Substitutions in a minibinder against a DUF5018 domain-containing protein

The binder covered a surface of strands and loops, bordered by a short helix, on a DUF5018 domain-containing protein from Sphingobacteriaceae. This surface mixed aromatic, polar and charged side chains. All structures and binding outcomes were computational predictions, and none was checked by experiment.

Target sequence: MKKIILLLLVCATLTYSCNKDAEIYPATNSSLAKISSFRLVTETGQNAAANVTIDAEKGTITVKANTGISLGRLFPSATVSEGAIVEPALGTYTDFSKPVVYTVIAGNRQDKKTWTVKVN

Starting binder, 87 residues: SKSFREALREAKNLLQQFVRRYGPDAYEELYRELLKIRQNGGKKGDAKAVIKILEKRLKDAEKNRKSPKDEDAIPALKLAIKLLKEA

Here is the predicted structure of the unmutated complex.
Amino acid sequence: MKKIILLLLVCATLTYSCNKDAEIYPATNSSLAKISSFRLVTETGQNAAANVTIDAEKGTITVKANTGISLGRLFPSATVSEGAIVEPALGTYTDFSKPVVYTVIAGNRQDKKTWTVKVN
Amino acid sequence: SKSFREALREAKNLLQQFVRRYGPDAYEELYRELLKIRQNGGKKGDAKAVIKILEKRLKDAEKNRKSPKDEDAIPALKLAIKLLKEA
């Protein structure tokens, strides 16, 4: 009985969080899953990117890092299509020493596009 | 140059992704202000209230650097403030 109560409490908190997300990020009719700009910032707030190339056809983002920038802990942000969301979330320190893959989920929550970020 | 609407969208996406990761309760006041701006089409004048809230939240986060939420919140808040001010 106590184990069942604990399980129900955990489930309730998860459903509450999901409902609040839907309230704030409602689905739309848009099929667009584009990244139109991409930014990398260091721990000291410096722009890490000397150049950013976005190839929407291939779903690739190629970043040339500034000289001397460590790639293991960079802070990404992006402009995506209206109503779209990104998995995994941006806005957290990420290791870009190897390619990183993001899935952009369109406003319609059906259309998705993978985007690969490579930092050189 | 970047338009104000693009700056607002990037700031919103940045904070939306942060809250999606850590839950909306941590930044509920900010989220509701961003929702109002989104619903009203977004204007430069509307950003003033958001910037004030972000600056207050940044000050609080800098005092309390004890959790992963604060660690990611500081750069997110700084970047969002920068984007909104520069647009």
């Amino acid at each position: 009985m106590k184990k069942i109560i604990l399980l129900l409490l955990v489930c309730a908190t998860l459903t509450y969080s999901c409902n609040k997300d839907a309230e704030i990020y409602p689905a739309t009719n848009s099929s667009l899953a584009k990244i139109s700009s991409f930014r990398l910032v260091t721990e000291t707030g410096q722009n890490a990117a000397a150049n950013v190339t976005i190839d929407a056809e291939k779903g690739t983002i190629t970043v040339k890092a500034n000289t001397g920038i460590s790639l293991g802990r960079l802070f990404p942000s992006a402009t995506v299509s209206e109503g779209a969301i990104v998995e995994p979330a941006l806005g957290t320190y990420t290791d870009f020493s190897k390619p990183v893959v993001y899935t952009v989920i369109a406003g319609n929550r059906q259309d998705k596009k993978t985007w690969t970020v490579k930092v050189n | 140059s970047k338009s104000f609407r693009e700056a607002l969208r990037e700031a919103k996406n940045l904070l939306q992704q942060f809250v999606r990761r850590y839950g909306p309760d941590a930044y509920e006041e900010l989220y509701r202000e961003l929702l109002k701006i989104r619903q009203n089409g977004g204007k430069k004048g509307d950003a003033k209230a958001v910037i004030k809230i972000l600056e207050k939240r940044l000050k609080d986060a800098e005092k309390n650097r004890k959790s992963p939420k604060d660690e990611d919140a500081i750069p997110a808040l700084k970047l969002a403030i920068k984007l909104l001010k520069e647009a």

In the starting model, binder helix 1 lay across the target strands bearing Ser77, Thr79 and Glu87. Helix 2 met target Lys20 and Ile24, and helix 4 covered target Phe75, Thr92 and Tyr93. Each variant was made from and compared with the current lead, initially the starting binder. All substitutions were in the binder.

(1) Leu14→Arg made predicted binding much weaker. Leu14, in helix 1, had rested against target Phe75, whereas the variant could not be placed with confidence. A long, charged side chain was probably hard to accommodate at this nonpolar contact. Leucine was retained.

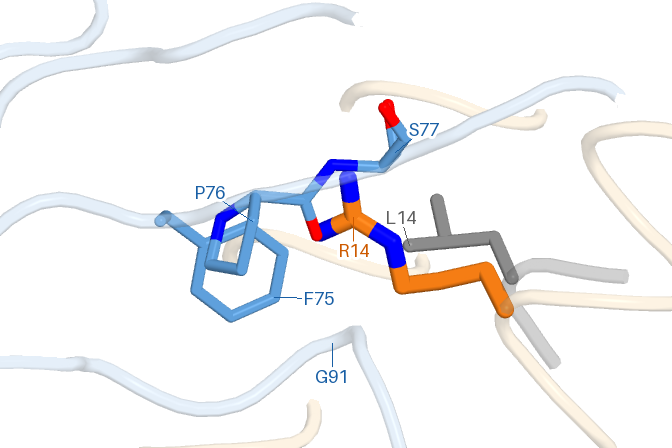
Leu14→Arg laid onto the earlier pose, with the old side chain in gray, the new one in orange, and target Phe75, Pro76, Ser77 and Gly91 in blue. Dashes in these pictures mark polar contacts in a single prediction; some don't hold up in repeat predictions, and the text doesn't count them.

(2) Arg9→Tyr with Leu83→Asn had a strongly negative predicted effect. Arg9 in helix 1 had contacted target Thr79 and formed a salt bridge with Glu82, while Leu83 in helix 4 had only grazed target Arg39. No reliable pose emerged, and the effects of the two substitutions could not be separated.

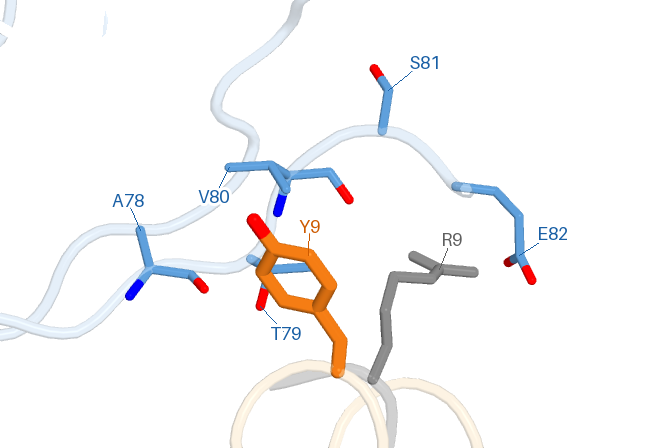
Arg9→Tyr laid onto the earlier pose, near target Thr79, Val80 and Glu82.

(3) Leu83→Trp gave a poorer predicted binder. The leucine had lain at the fringe of the interface near target Arg39, and the variant's placement was uncertain. The large indole ring may have fitted badly, although so marginal a contact explained little.

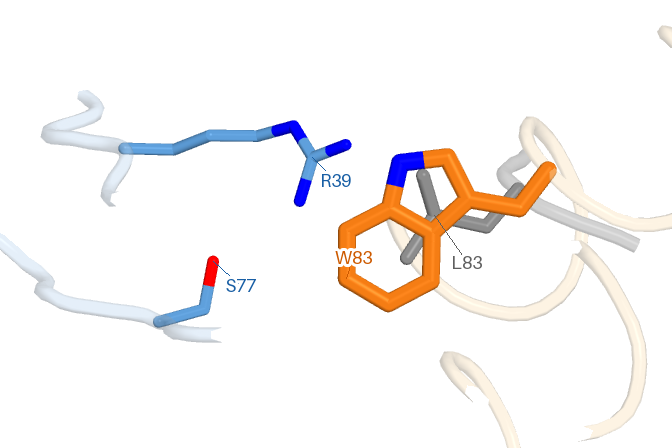
Leu83→Trp beside target Arg39 and Ser77.

(4) With Leu14→Lys, the modelled interface deteriorated sharply. Replacing the leucine that lay against target Phe75 again left no dependable pose. The lysine and arginine results together suggested that a long, positive side chain did not suit this site, perhaps because it would have to shed water close to target Arg39.

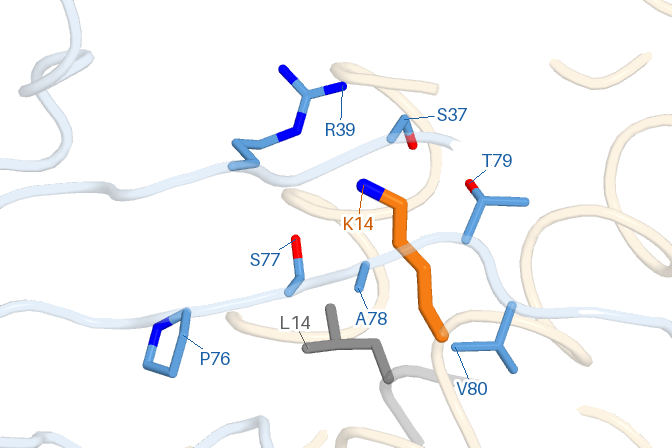
Leu14→Lys laid onto the earlier pose, near target Arg39, Ser77 and Thr79.

(5) Arg20→Trp with Ala76→Val was far less likely to bind, by the model. Arg20 in helix 1 had paired with target Glu87, and Ala76 in helix 4 had sat against target Phe75. The variant had no trustworthy placement. Loss of the salt bridge, crowding by the branched valine, or both could have been responsible.

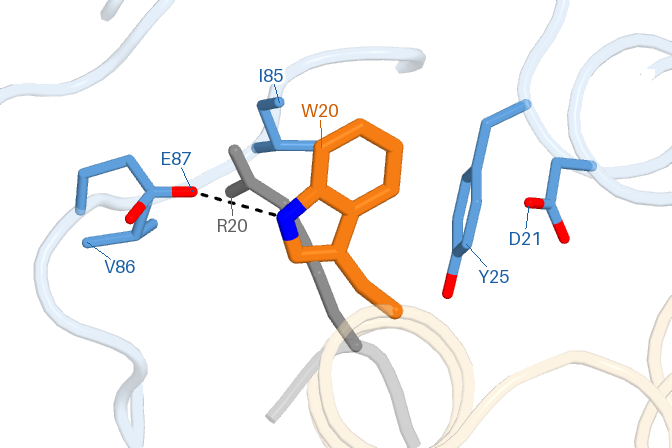
Arg20→Trp with target Asp21, Tyr25 and Glu87.

(6) Glu71→Gly weakened predicted binding. Glu71 in helix 4 had formed a salt bridge with target Arg73, and the variant was not confidently positioned. Glycine removed the charge and may also have loosened the helix. The starting binder remained the current lead.

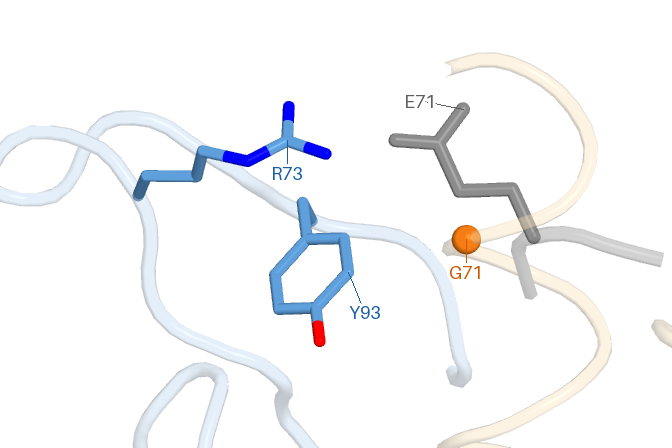
Glu71→Gly near target Arg73 and Tyr93.

(7) Asn13→Gln improved the modelled interface. Asn13 in helix 1 had only brushed target Ala78, Thr79 and Val80, whereas glutamine formed a hydrogen bond to the Val80 backbone, plausibly because its extra methylene extended the amide's reach. Binder Gln16 and Asp72 gained hydrogen bonds to the backbones of target Ile24 and Tyr93, respectively, although some contacts lapsed, including that of binder Leu14 with target Phe75. This variant became the current lead.

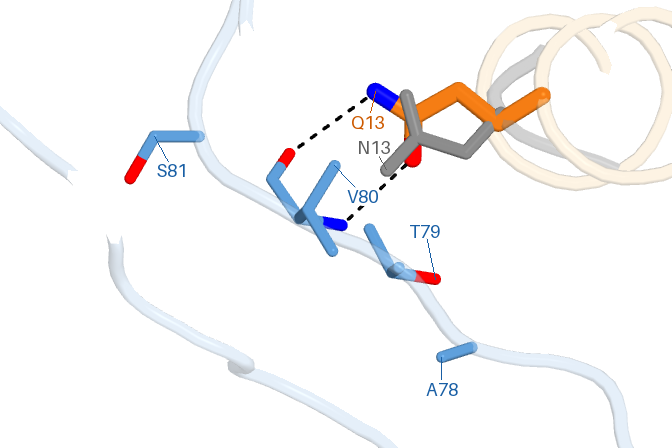
Asn13→Gln alongside target Ala78, Thr79, Val80 and Ser81.

(8) Asp72→Leu with Ala76→Tyr, both in helix 4, produced a much poorer predicted binder. Asp72 had hydrogen-bonded to target Thr92 and the Tyr93 backbone, while leucine made no lasting contact. Tyr76 still touched target Phe75 and added hydrogen bonds to the Leu90 and Gly91 backbones, but binder Glu71 lost its salt bridge. The lost polar contacts may have outweighed these gains, though neither substitution was tested alone.

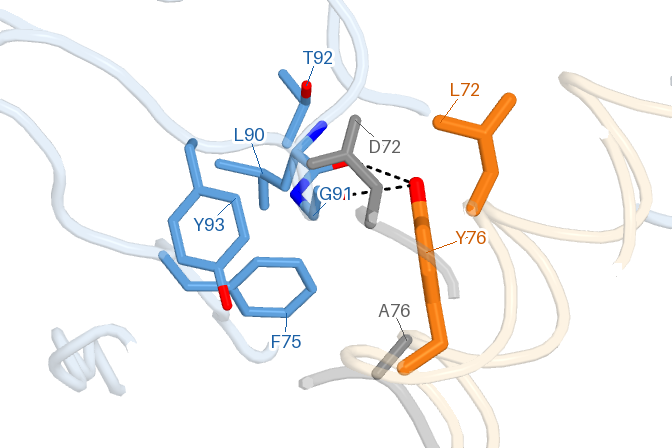
Asp72→Leu and Ala76→Tyr with target Phe75, Leu90, Gly91, Thr92 and Tyr93.

(9) For Ala76→Gly, the predicted effect was strongly negative. The alanine had nestled against target Phe75, and without its methyl group no convincing pose was found. That small side chain probably supplied both close packing and helix stability.

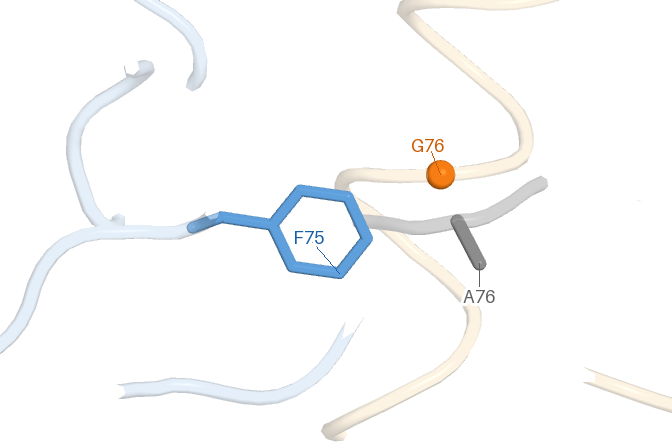
Ala76→Gly next to target Phe75.

(10) Gln17→Glu with Pro24→Leu was less likely to bind, by the model. Gln17 in helix 1 had lain against target Val86 and Leu90, which glutamate scarcely reached. Leu24 in helix 2 kept the proline's contact with target Lys20 and added Ile24. The binder shifted, and its Gln13 lost the hydrogen bond to target Val80. A charge beside nonpolar residues was a possible cause, but was not isolated.

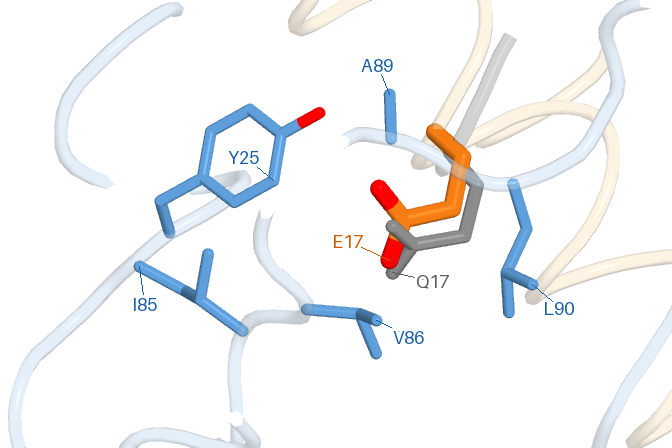
Gln17→Glu near target Tyr25, Val86, Ala89 and Leu90.

(11) Glu10→Arg with Pro75→Ala made predicted binding far weaker. Glu10 in helix 1 had formed a salt bridge with target Arg39, and Pro75 in helix 4 had rested on target Phe75 and Tyr93. The variant could not be placed reliably. Repulsion between the new arginine and target Arg39 was a plausible explanation, although this pair alone could not establish it.

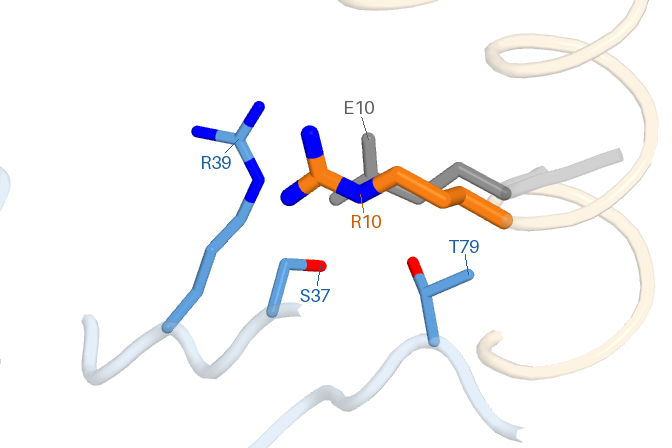
Glu10→Arg laid onto the earlier pose, near target Ser37, Arg39 and Thr79.

(12) With Pro24→Phe and Pro75→Phe, the modelled interface deteriorated greatly. Position 24 lost its contact with target Lys20. The new ring at binder position 75 reached target Val41 as well as Phe75 and Tyr93, but nearby binder Glu71 and Asp72 lost their respective bonds to target Arg73 and Tyr93. Added bulk may have disturbed helix 4, though position 24 could also have contributed.

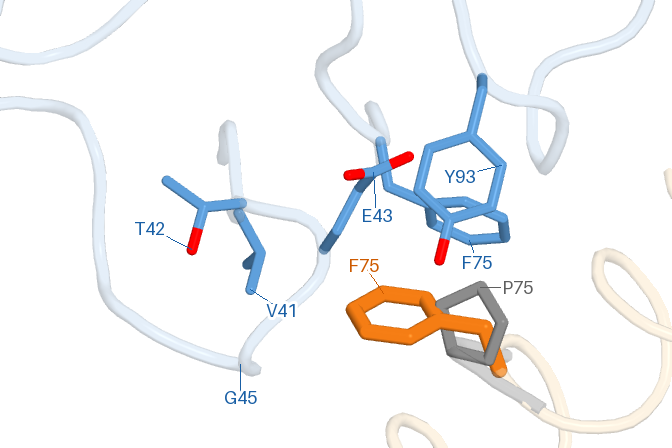
Binder Pro75→Phe with target Val41, Phe75 and Tyr93.

(13) Glu28→Lys with Pro75→Ala gave a better predicted binder. Neither residue at position 28, in helix 2, held a steady target contact, and Ala75 preserved the packing against target Phe75 and Tyr93. The pose shifted: binder Glu10 gained a hydrogen bond to target Ser77, while binder Gln13 and Gln16 lost theirs to target Val80 and Ile24. These contacts did not clearly explain the gain, but tolerance of Ala75 here pointed to Arg10 as the likelier problem in variant 11. Both substitutions joined Gln13 in the current lead.

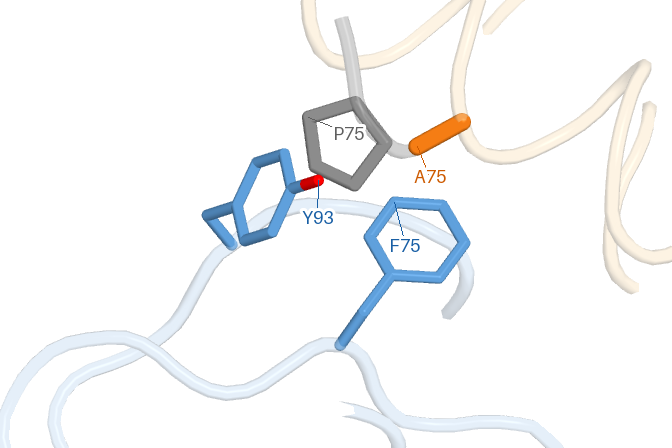
Binder Pro75→Ala with target Phe75 and Tyr93.

(14) Gln16→Asn left predicted binding about the same. The shorter helix 1 residue still lay against target Tyr25 but lost the backbone hydrogen bond to it, while binder Leu14 regained contact with target Phe75. These changes may have offset each other. The substitution was not carried forward.

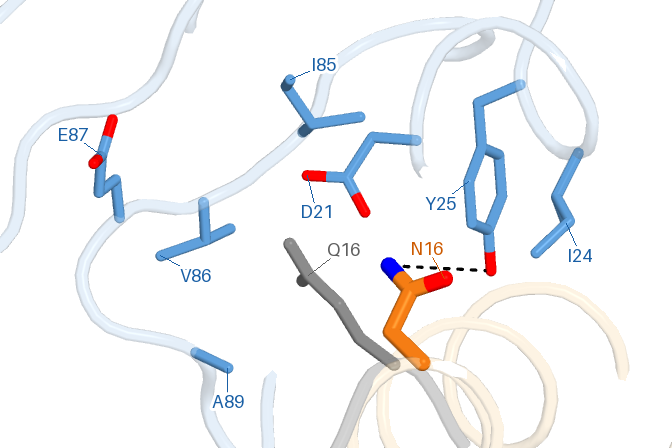
Gln16→Asn among target Asp21, Ile24, Tyr25 and Glu87.

(15) Arg9→Glu had an essentially neutral predicted effect. Arginine had contacted target Thr79, hydrogen-bonded to the Val80 backbone and paired with Glu82, whereas glutamate merely skimmed this stretch. Tolerance of the charge reversal suggested that those interactions brought little net benefit, as is common for solvent-exposed salt bridges. The current lead was unchanged.

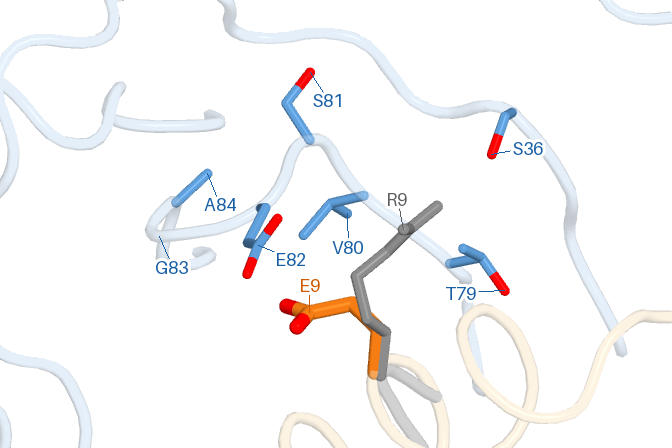
Arg9→Glu near target Thr79, Val80, Ser81 and Glu82.

(16) Lys12→Arg with Asp72→Tyr was much less likely to bind, by the model. Lys12 in helix 1 had made a backbone hydrogen bond with target Tyr25, and Asp72 had bonded to target Thr92 and Tyr93. No reliable pose was obtained. As in variant 8, loss of the short carboxylate was a reasonable suspect, but a second substitution again prevented a firm assignment.

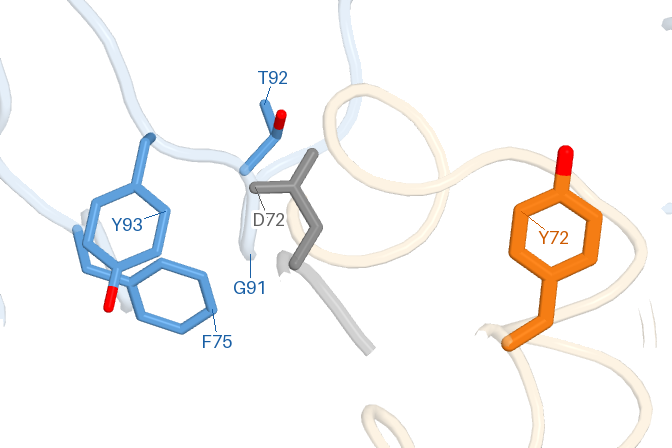
Asp72→Tyr laid onto the earlier pose, near target Phe75, Gly91, Thr92 and Tyr93.

(17) Arg9→Leu with Gln16→Arg strengthened predicted binding. Leu9 kept contact with target Thr79 and Glu82 without the former polar bonds. Arg16 preserved the interactions with target Tyr25 and added salt bridges to Asp21 and Glu87 and a hydrogen bond to the Val86 backbone. Binder Arg5 and Arg38 took over pairing with target Glu82. A long, positive side chain appeared well suited to the acidic surroundings of position 16, although its contribution was not isolated. Both substitutions were kept.

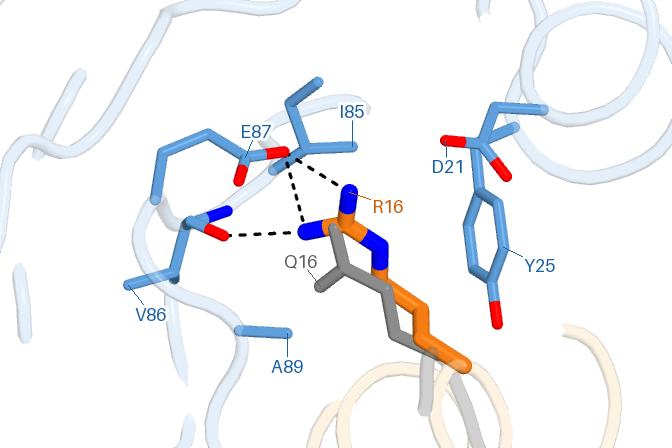
Gln16→Arg among target Asp21, Tyr25, Val86 and Glu87.

The best design overall was variant 17, a far better predicted binder than the start, with a confidently modelled interface. It carried Arg9→Leu, Asn13→Gln, Gln16→Arg, Glu28→Lys and Pro75→Ala.

Final binder: SKSFREALLEAKQLLRQFVRRYGPDAYKELYRELLKIRQNGGKKGDAKAVIKILEKRLKDAEKNRKSPKDEDAIAALKLAIKLLKEA

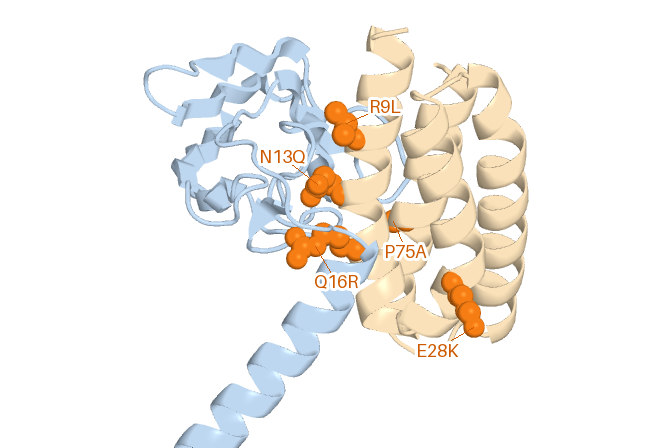
The whole final complex, with the target in pale blue, the binder in pale orange and the side chains that differ from the start as orange spheres.

Against this target, the predictions favored a helix 1 with long polar side chains matched to the local charges and backbone. Binder Glu10 faced target Arg39 and Ser77, and binder Arg16 and Arg20 faced target Asp21 and Glu87. Glutamine at position 13 reached the target backbone, at Ala84 in the final model. Leucine was preferred at position 14, while position 9 accepted varied chemistry. Binder Val19, Tyr27 and Tyr31 packed around target Ile24 but were never varied.

On helix 4, the predictions favored compact nonpolar residues, with alanines at positions 75 and 76 against target Phe75, beside an aspartate at 72 that hydrogen-bonded to target Thr92 and Tyr93. They disfavored positive charge at binder position 14, glycine at 71 or 76, and tryptophan at 83. Paired substitutions argued, less firmly, against arginine at 10, glutamate at 17, replacement of Arg20, Pro24 or Asp72, and aromatic rings at 75 or 76, even where those rings made new contacts.